# Antibody substitutions against a Fusobacterium MoaD/ThiS family protein

The starting design was an antibody Fv modelled against a MoaD/ThiS family protein from Fusobacterium, lying across the target's strands and neighbouring loops.

Target sequence: MKINVKYLTKVQKVLGKKKEEFEIEQETDIKSFIENYLLKKHRELKDVFFSNGSYNEEILIFLNDNQETIEGSAKLGEGDNLTFMVAISGG

Starting design: VH: QVQLVQSGAEVKKPGASVKVSCKASGYTFTDILINWVRQAPGQGLEWMGWIYADAELKNYAQKVQGRVTMTADTSTSTAYMDLRSLRSDDTAVYYCARLDLLGDIDGLDVWGQGTTVTVSS VL: DIVMTQTPLSLSVTPGQPASISCKSSQSVLSSSSLNTLYWYLQKPGQPPQLLIYKVSNRFSGVPDRFSGSGSGTDFTLKISRVEAEDVGIYYCMQNRRLTYTFGQGTKVEIK

Computed backbone of the complex, before any changes:
Amino acid sequence: MKINVKYLTKVQKVLGKKKEEFEIEQETDIKSFIENYLLKKHRELKDVFFSNGSYNEEILIFLNDNQETIEGSAKLGEGDNLTFMVAISGG
Amino acid sequence: QVQLVQSGAEVKKPGASVKVSCKASGYTFTDILINWVRQAPGQGLEWMGWIYADAELKNYAQKVQGRVTMTADTSTSTAYMDLRSLRSDDTAVYYCARLDLLGDIDGLDVWGQGTTVTVSS
Amino acid sequence: DIVMTQTPLSLSVTPGQPASISCKSSQSVLSSSSLNTLYWYLQKPGQPPQLLIYKVSNRFSGVPDRFSGSGSGTDFTLKISRVEAEDVGIYYCMQNRRLTYTFGQGTKVEIK
């Protein structure tokens, strides 16, 4: 299955790219995608996505047109669009 | 600096739709979120949602979900808010306001002048 | 949604006297980055809202130093050390944690 990923704001700046395709073997939830695909490929995003061992709440996640949470039940499937951005620029 | 200029006042009947425009100038349109906030006569401020034009991302307030569509035209630096199935309690002043994604304020620092929408039979 | 509750809802002040407005949130507005996403606005009669204070205590450009903000977590205060005639209007607190905005009910400030 192909997943289209977009990176905005601080996520884009850290990674140095705006978009990317991922091939996944089966439907997965957002948390598993982040841990098993995204952060495995892009270790530099770990400090963007985590603060002191917890997920950064200022990461906004959009599955297609819908805002989702990391702990949500939404599943990623063929042709889905997943967007990551930081809501607050912070310190 | 950034200015947000809104379209003129509207008078509508119940069941109609209204589309309010918000033109940004003096800044890069793709580096801001345009928020829509309304205020009924004598009432407080009510957030309706935002649009991020660069990626066409949107977030709507639950109260207006299903009746609102927010769009943007990056070639004209203009955001739009379309509210459908109007009822009398949609009578309000509608503001657009920006959040600058590149700044450190992270709040609504520039507001449009407001657009009065009157819904009456 | 995070509910923002302001007290008082109306305040009548003698010119030159202090004023204080409380804003309480139903949940913490402190981000995981230790930033409080709390803002204060003034809406003068017939005008759009204008930003006064961002991130709890920072005065926006052009805001006089008689305005100050404080607080953390769920409890926040706006103080006006000496109220002047141009300070008349409705004051709103706002939070925008995760870019989902809610405003307090507003506090109307009038001159006695």
């Amino acid at each position: 299955m192909k997943i289209n990923v977009k990176y905005l704001t601080k996520v884009q700046k850290v990674l140095g790219k705006k978009k990317e395709e991922f091939e996944i073997e089966q439907e997965t939830d957002i948390k598993s995608f982040i841990e098993n695909y995204l952060l495995k490929k892009h270790r530099e995003l770990k400090d963007v996505f985590f603060s002191n061992g917890s997920y950064n709440e200022e990461i906004l996640i959009f599955l297609n047109d819908n805002q989702e949470t990391i702990e949500g039940s939404a599943k990623l499937g063929e042709g889905d669009n997943l967007t990551f951005m930081v809501a607050i620029s912070g310190g | 600096q950034v200015q947000l200029v809104q379209s003129g006042a509207e008078v509508k009947k119940p069941g109609a739709s209204v589309k309010v425009s918000c033109k940004a100038s003096g800044y890069t349109f793709t580096d801001i979120l345009i928020n829509w906030v309304r205020q009924a006569p004598g009432q407080g401020l009510e957030w309706m949602g935002w649009i991020y034009a660069d990626a066409e991302l949107k977030n709507y307030a639950q109260k207006v979900q299903g009746r609102v569509t927010m769009t943007a035209d990056t070639s004209t630096s203009t955001a739009y808010m379309d509210l459908r199935s109007l009822r009398s309690d949609d009578t309000a002043v509608y503001y657009c306001a920006r959040l600058d994604l590149l700044g450190d304020i992270d709040g609504l620092d520039v507001w449009g002048q407001g657009t009065t929408v009157t819904v009456s039979s | 949604d995070i509910v923002m509750t302001q007290t008082p809802l109306s305040l009548s002040v003698t010119p030159g006297q202090p004023a204080s407005i409380s804003c309480k949130s139903s949940q913490s507005v402190l981000s995981s980055s230790s930033l409080n996403t709390l803002y204060w606005y003034l809406q003068k009669p017939g005008q759009p809202p204008q930003l006064l204070i961002y991130k709890v205590s920072n005065r926006f450009s052009g805001v006089p130093d008689r305005f100050s903000g404080s607080g953390s977590g769920t409890d926040f205060t706006l103080k006006i050390s000496r109220v002047e005639a141009e300070d008349v209007g409705i004051y709103y607190c706002m939070q925008n944690r995760r870019l989902t905005y809610t405003f307090g009910q507003g506090t109307k400030v009038e001159i006695k």

Every gain, loss and tie described here was a computational estimate, as was every structure; nothing was measured. H: and L: mark the antibody's heavy and light chains, each numbered sequentially, and unprefixed numbered residues belong to the target.

CDR-H2 covered Leu8, Phe62 and Thr83, while CDR-H3 reached Thr9, Ile88 and Ser89. The light chain met the acidic pair Glu57 and Glu58, along with Leu60, Ala87 and Ile88. Each candidate was made from the best design so far, called the template.

## L:Leu35 to Asp, L:Asn96 to Ser, L:Arg98 to Tyr

L:Leu35 rested on Gly90 and L:Asn96 grazed Ile88. L:Arg98 lay against Leu60 and hydrogen-bonded to the backbone of Glu57 and Ile59. The candidate ranked lower. Tyrosine touched Glu57 and Glu58 without those bonds, and aspartate found no lasting partner. Arginine's lost bonds may have mattered, though no substitution was isolated.

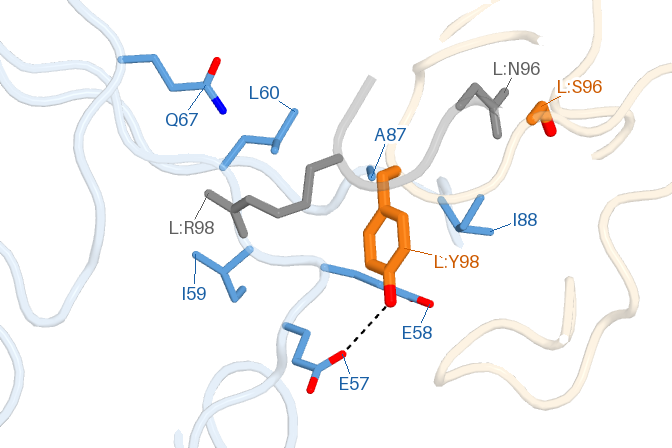
L:Arg98 to Tyr and L:Asn96 to Ser near Glu57, Leu60 and Ile88, with old side chains gray, new ones orange and target residues blue. Only one of the repeated predictions is pictured each time, with dashes for its possible hydrogen bonds; the text follows the consensus of the predictions, so the two can differ.

## L:Ser32 to Tyr

The serine hydrogen-bonded to Asn56 and the Glu57 backbone. With tyrosine, predicted binding was about the same, so the template stayed. The new residue bonded to Lys10 and Ser51 and leaned on Asn56 and Glu58, apparently an even exchange.

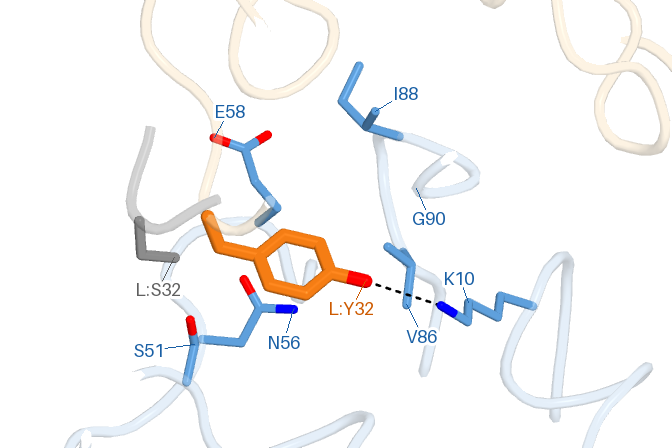
L:Ser32 to Tyr beside Lys10, Ser51, Asn56 and Glu58.

## H:Trp50 to Leu

The tryptophan lay against Phe62. Leucine made the design less likely to bind, by the model, and no reliable pose emerged. The smaller side chain probably could not replace the broad aromatic surface.

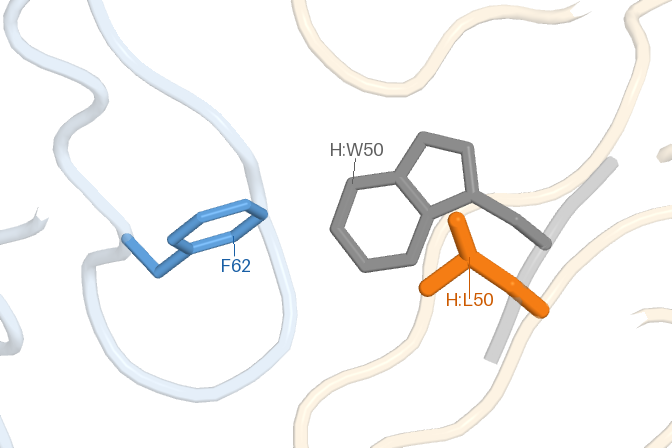
H:Trp50 to Leu next to Phe62.

## H:Leu102 to Asp, H:Asp104 to Tyr, L:Leu99 to Tyr

H:Leu102 brushed Lys13, H:Asp104 brushed Ser89, and L:Leu99 sat on Leu60 and Ala87. This candidate ranked about level and was not kept. L:Tyr99 gained a bond to the Ala87 backbone but left Leu60, changes that may have cancelled. Neither heavy-chain substitution made a firm contact.

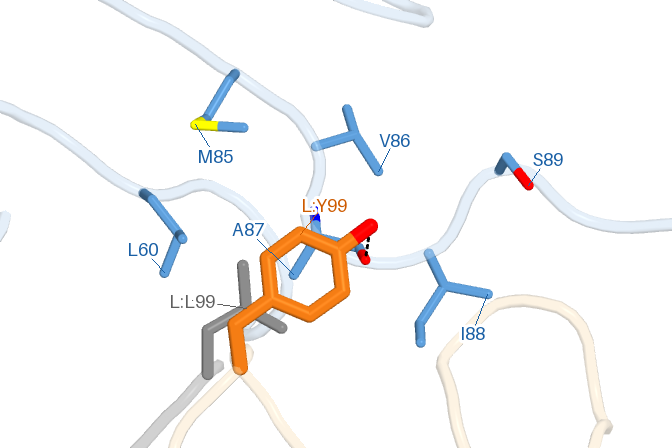
L:Leu99 to Tyr near Leu60 and Ala87.

## H:Leu57, H:Gly103 and H:Asp106 to Phe

H:Leu57 contacted Phe62 and Thr83. The other two hydrogen-bonded to Ser89, with H:Asp106 also touching Ile88. Predicted binding weakened. H:Phe57 and H:Phe106 made broader contact, but the bonds to Ser89 disappeared, suggesting that extra nonpolar surface did not compensate.

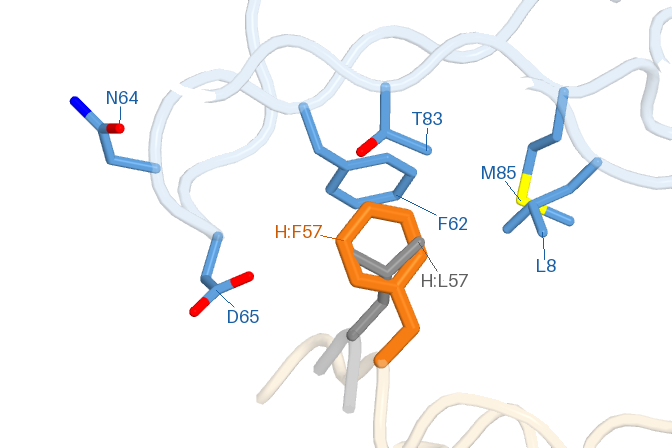
H:Leu57 to Phe among Leu8, Phe62, Thr83 and Met85.

## L:Arg97 to Thr

The arginine formed a salt bridge with Glu57. Threonine left the ranking essentially unchanged and was not adopted. It made no steady contact, but new links from H:Asp31 to Lys18 and H:Leu102 to Lys13 perhaps offset the loss.

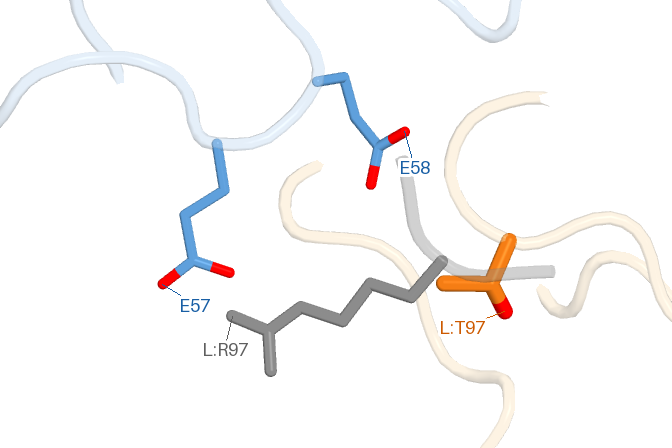
L:Arg97 to Thr opposite Glu57 and Glu58.

## H:Gly103 to Ser

The glycine's backbone hydrogen-bonded to Ser89. By the model, the serine candidate was about as likely to bind, and the template stood. Serine only grazed Ser89, so that bond alone seemed to matter little.

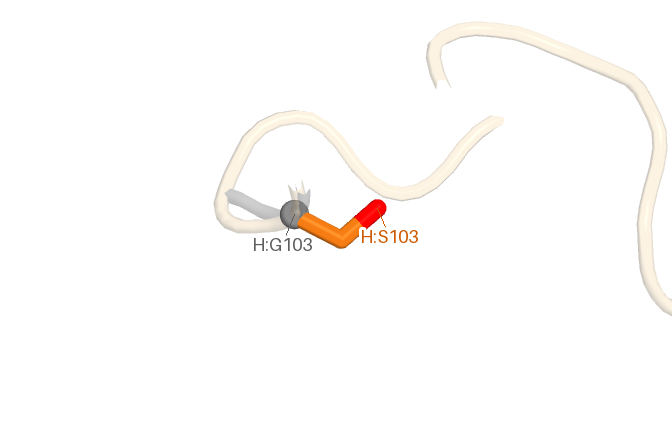
H:Gly103 to Ser, with no target residue near enough to draw.

## H:Thr30 to Glu, H:Leu101 to His, L:Ser31 to Leu

H:Thr30 had no lasting contact, H:Leu101 touched Thr9, and L:Ser31 touched Glu58. The candidate ranked higher and became the template. Histidine lay against Leu8 and Thr9 and bonded to the Thr9 backbone, which a leucine side chain cannot do. L:Leu31 added nonpolar contact with Ile88, while H:Glu30 stayed unengaged. Either new contact could have helped, but their shares were unknown.

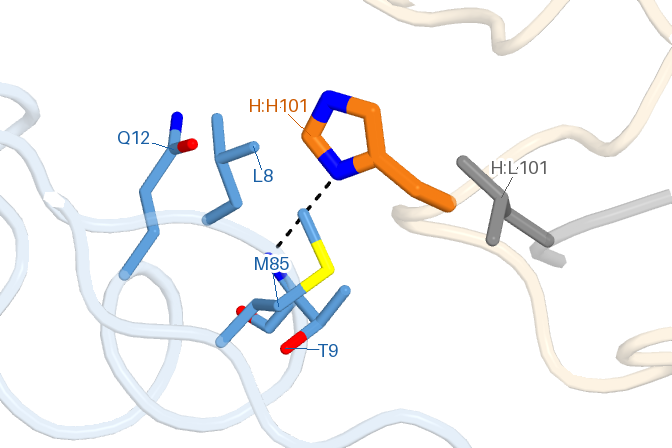
H:Leu101 to His beside Leu8 and Thr9.

## H:Leu102 to Ser, L:Leu35 to Tyr, L:Arg98 to Gln

H:Leu102 skimmed Thr9, Gln12 and Lys13, L:Leu35 now rested on Ser89, and L:Arg98 held the stretch from Glu57 to Leu60. Predicted binding was far weaker. The complex could not be placed reliably, leaving the cause uncertain, although arginine's backbone bonds were again a plausible loss.

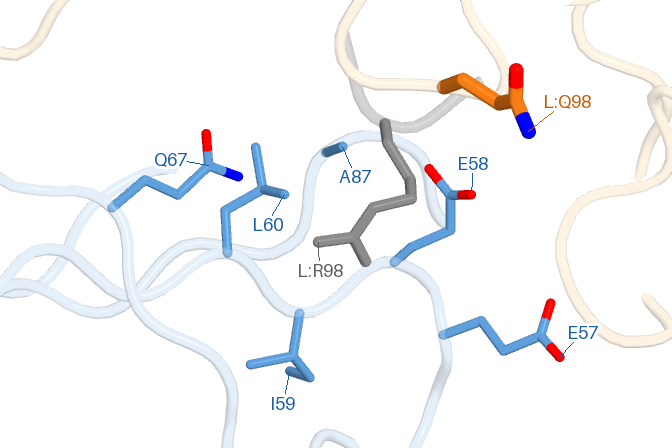
L:Arg98 to Gln, laid onto the template's pose, near Glu57, Ile59 and Leu60.

## H:Leu57 to Tyr, H:Lys58 to Ile, H:Asn59 to Ser

H:Leu57 sat against Phe62, which H:Lys58 brushed, and H:Asn59 grazed Gln67. This combination ranked far lower. Tyrosine reached Leu8 and bonded to Thr83, but its two neighbours made no steady contact. Across the interface, L:Arg98 let go of Ile59 and Leu60, so local gains may have disturbed the overall fit.

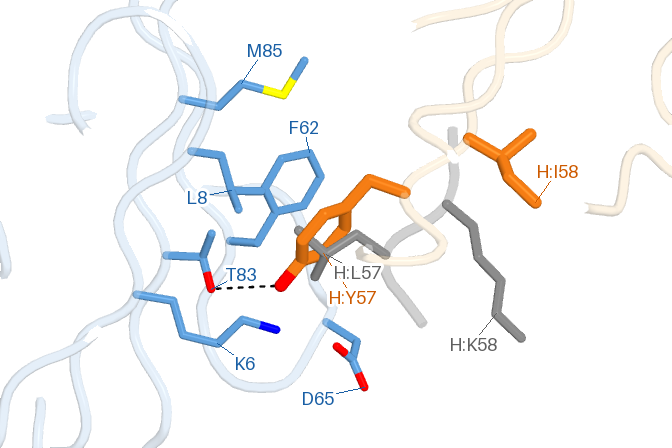
H:Leu57 to Tyr and H:Lys58 to Ile near Leu8, Phe62 and Thr83.

## L:Arg97 to Ser

In this template the arginine paired with both Glu57 and Glu58. The model made the serine candidate far less likely to bind and gave no dependable pose. Lost charge alone was a poor explanation, since threonine had been tolerated. The arginine may have mattered more here, or serine may have been the poorer replacement.

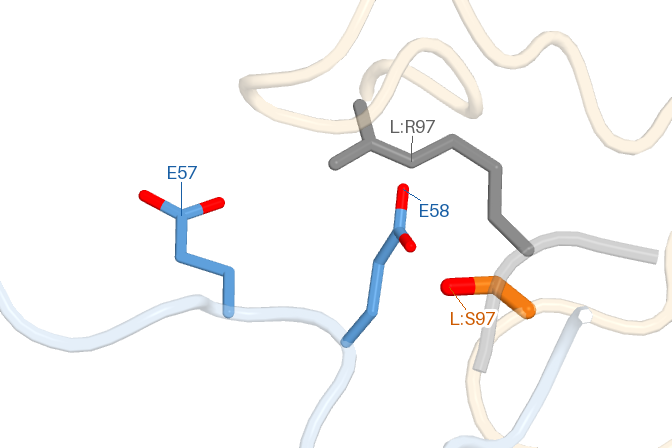
L:Arg97 to Ser facing Glu57 and Glu58.

## H:Leu57 to Asp

The leucine touched Phe62. With aspartate, the candidate ranked lower. It kept that contact and bonded to Thr83, but sat close to Asp65. Charge repulsion beside a nonpolar patch probably outweighed the new bond.

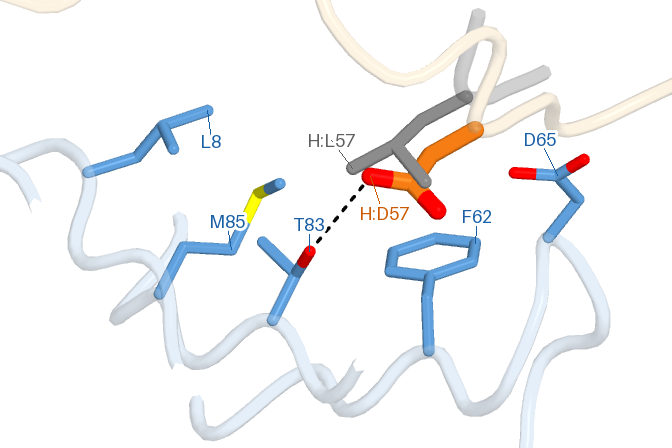
H:Leu57 to Asp near Phe62, Asp65 and Thr83.

## H:Trp50 to Leu in the newer template

Here the tryptophan only lightly touched Phe62 and Met85. Predicted binding became far weaker with leucine, again without a reliable pose. Such faint contacts did not explain the drop; the ring may also have supported the surrounding antibody loops.

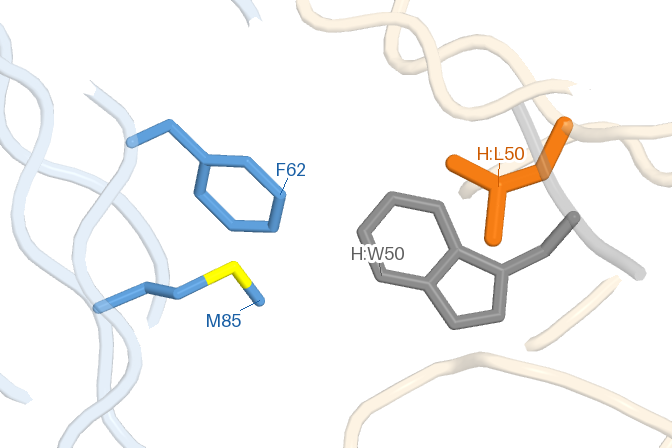
H:Trp50 to Leu beside Phe62 and Met85.

## L:Ser34 to Gly

This serine had no steady target contact. Glycine strengthened predicted binding and was carried forward. It had no steady contact either, but L:Leu31 and L:Ser32 gained contacts with Glu57, and H:Tyr52 with Thr9. Glycine allows backbone angles that other residues disfavor, which may have let CDR-L1 settle against the target.

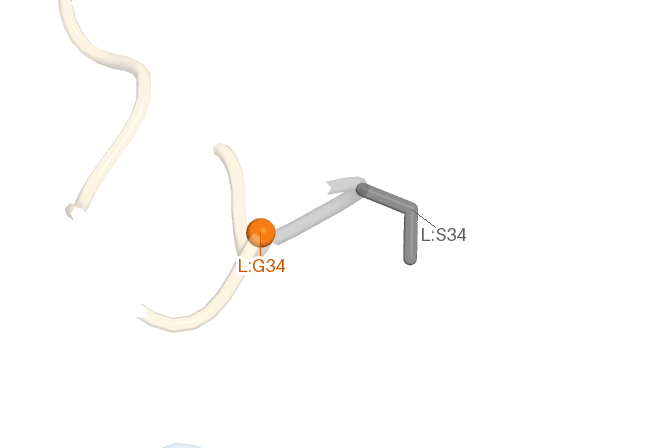
L:Ser34 to Gly, with the old binder laid onto the new pose and no target residue near enough to draw.

## L:Leu30 to Tyr, L:Ser32 to Tyr, L:Arg97 to His

L:Leu30 grazed Glu57, L:Ser32 bonded to Ser51, Asn52 and Glu57, and L:Arg97 formed a salt bridge with Glu57. The candidate ranked lower. Its pose shifted, and those bonds and the bridge vanished. The rings may have been too bulky for this polar network.

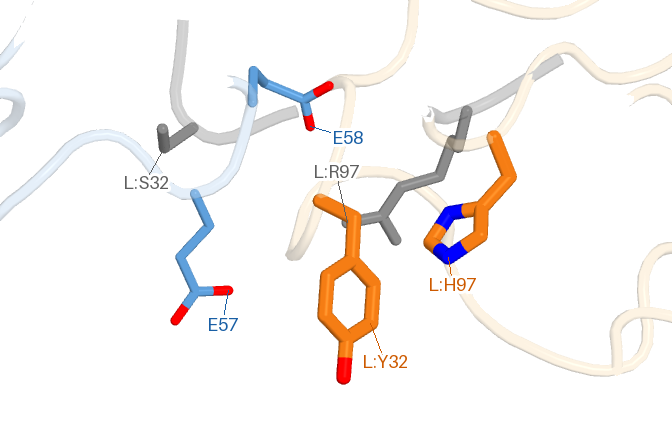
L:Ser32 to Tyr and L:Arg97 to His near Glu57 and Glu58, with the old binder laid onto the new pose.

## H:Leu99 to Tyr, H:Leu102 to Glu, H:Gly107 to Ala

H:Leu102 brushed Lys13, while the other two had no lasting contact. Predicted binding held about steady, and the template was retained. Tyrosine bonded to the Ala87 backbone, glutamate only skimmed Lys13, and alanine stayed unengaged. Losses elsewhere, including the bond from L:Ser32 to Ser51, may have balanced the gain.

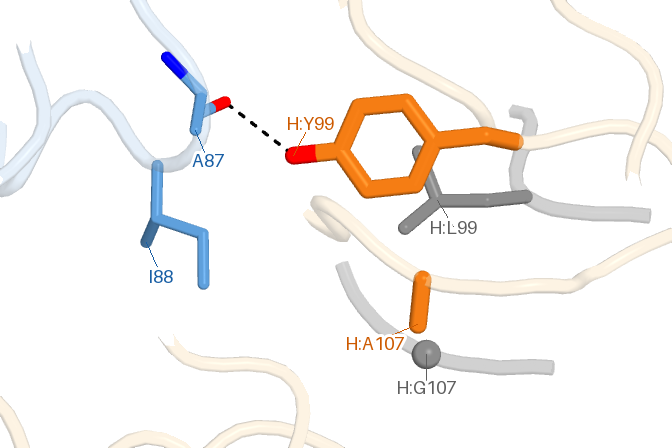
H:Leu99 to Tyr and H:Gly107 to Ala near Ala87 and Ile88.

## H:Ala55 to Ile, H:Leu99 to Tyr, H:Leu102 to Glu

H:Ala55 touched Leu8, H:Leu99 had no steady partner, and H:Leu102 grazed Lys13. This candidate was more likely to bind, by the model, and became the template. Isoleucine spanned Lys6 and Leu8, tyrosine bonded to the Ala87 backbone, and glutamate settled against Lys13. H:Asp31 gained a salt bridge with Lys18, while L:Arg97 lost its own. Isoleucine's longer reach was a likely contributor, but the previous candidate also differed at H:107, so it was not isolated.

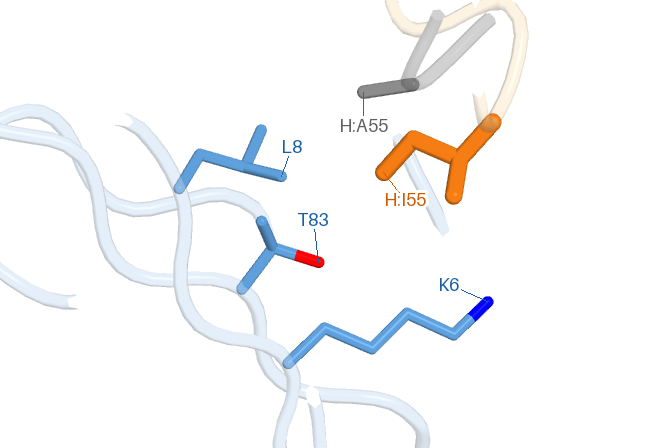
H:Ala55 to Ile beside Lys6, Leu8 and Thr83.

## The resulting design

That last candidate was the best overall and ranked far higher than the start. It carried H:Thr30 to Glu, H:Ala55 to Ile, H:Leu99 to Tyr, H:Leu101 to His, H:Leu102 to Glu, L:Ser31 to Leu and L:Ser34 to Gly.

Final design: VH: QVQLVQSGAEVKKPGASVKVSCKASGYTFEDILINWVRQAPGQGLEWMGWIYADIELKNYAQKVQGRVTMTADTSTSTAYMDLRSLRSDDTAVYYCARYDHEGDIDGLDVWGQGTTVTVSS VL: DIVMTQTPLSLSVTPGQPASISCKSSQSVLLSSGLNTLYWYLQKPGQPPQLLIYKVSNRFSGVPDRFSGSGSGTDFTLKISRVEAEDVGIYYCMQNRRLTYTFGQGTKVEIK

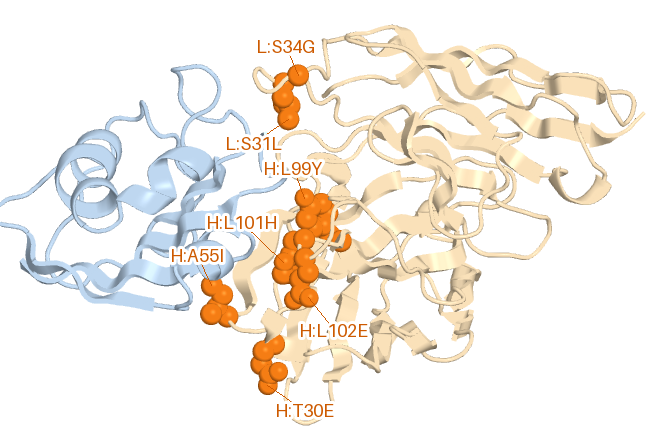
The final complex, with the target pale blue, the binder pale orange and side chains that differ from the start as orange spheres.

## What the predictions favored

Over Leu8, Phe62 and Met85, the predictions favored an aromatic and nonpolar surface made of H:Trp50, H:Tyr52, H:Ile55 and H:Leu57. Around the acidic loop they favored L:Arg98 bonding to the target backbone, supported by hydrogen bonds from L:Ser32 and a flexible glycine at L:34.

Other features arrived in groups: H:His101 at Thr9, nonpolar L:Leu31 at Ile88, H:Tyr99 bonding to the Ala87 backbone, and acidic H:Glu102 beside Lys13. H:Asp31 and H:Asp54 complemented Lys18.

The predictions argued most clearly against leucine at H:50, aspartate at H:57 near Asp65, and serine at L:97. Less certainly, they disfavored combinations that replaced L:Arg98, put a ring at H:57, or traded several hydrogen bonds for aromatic bulk.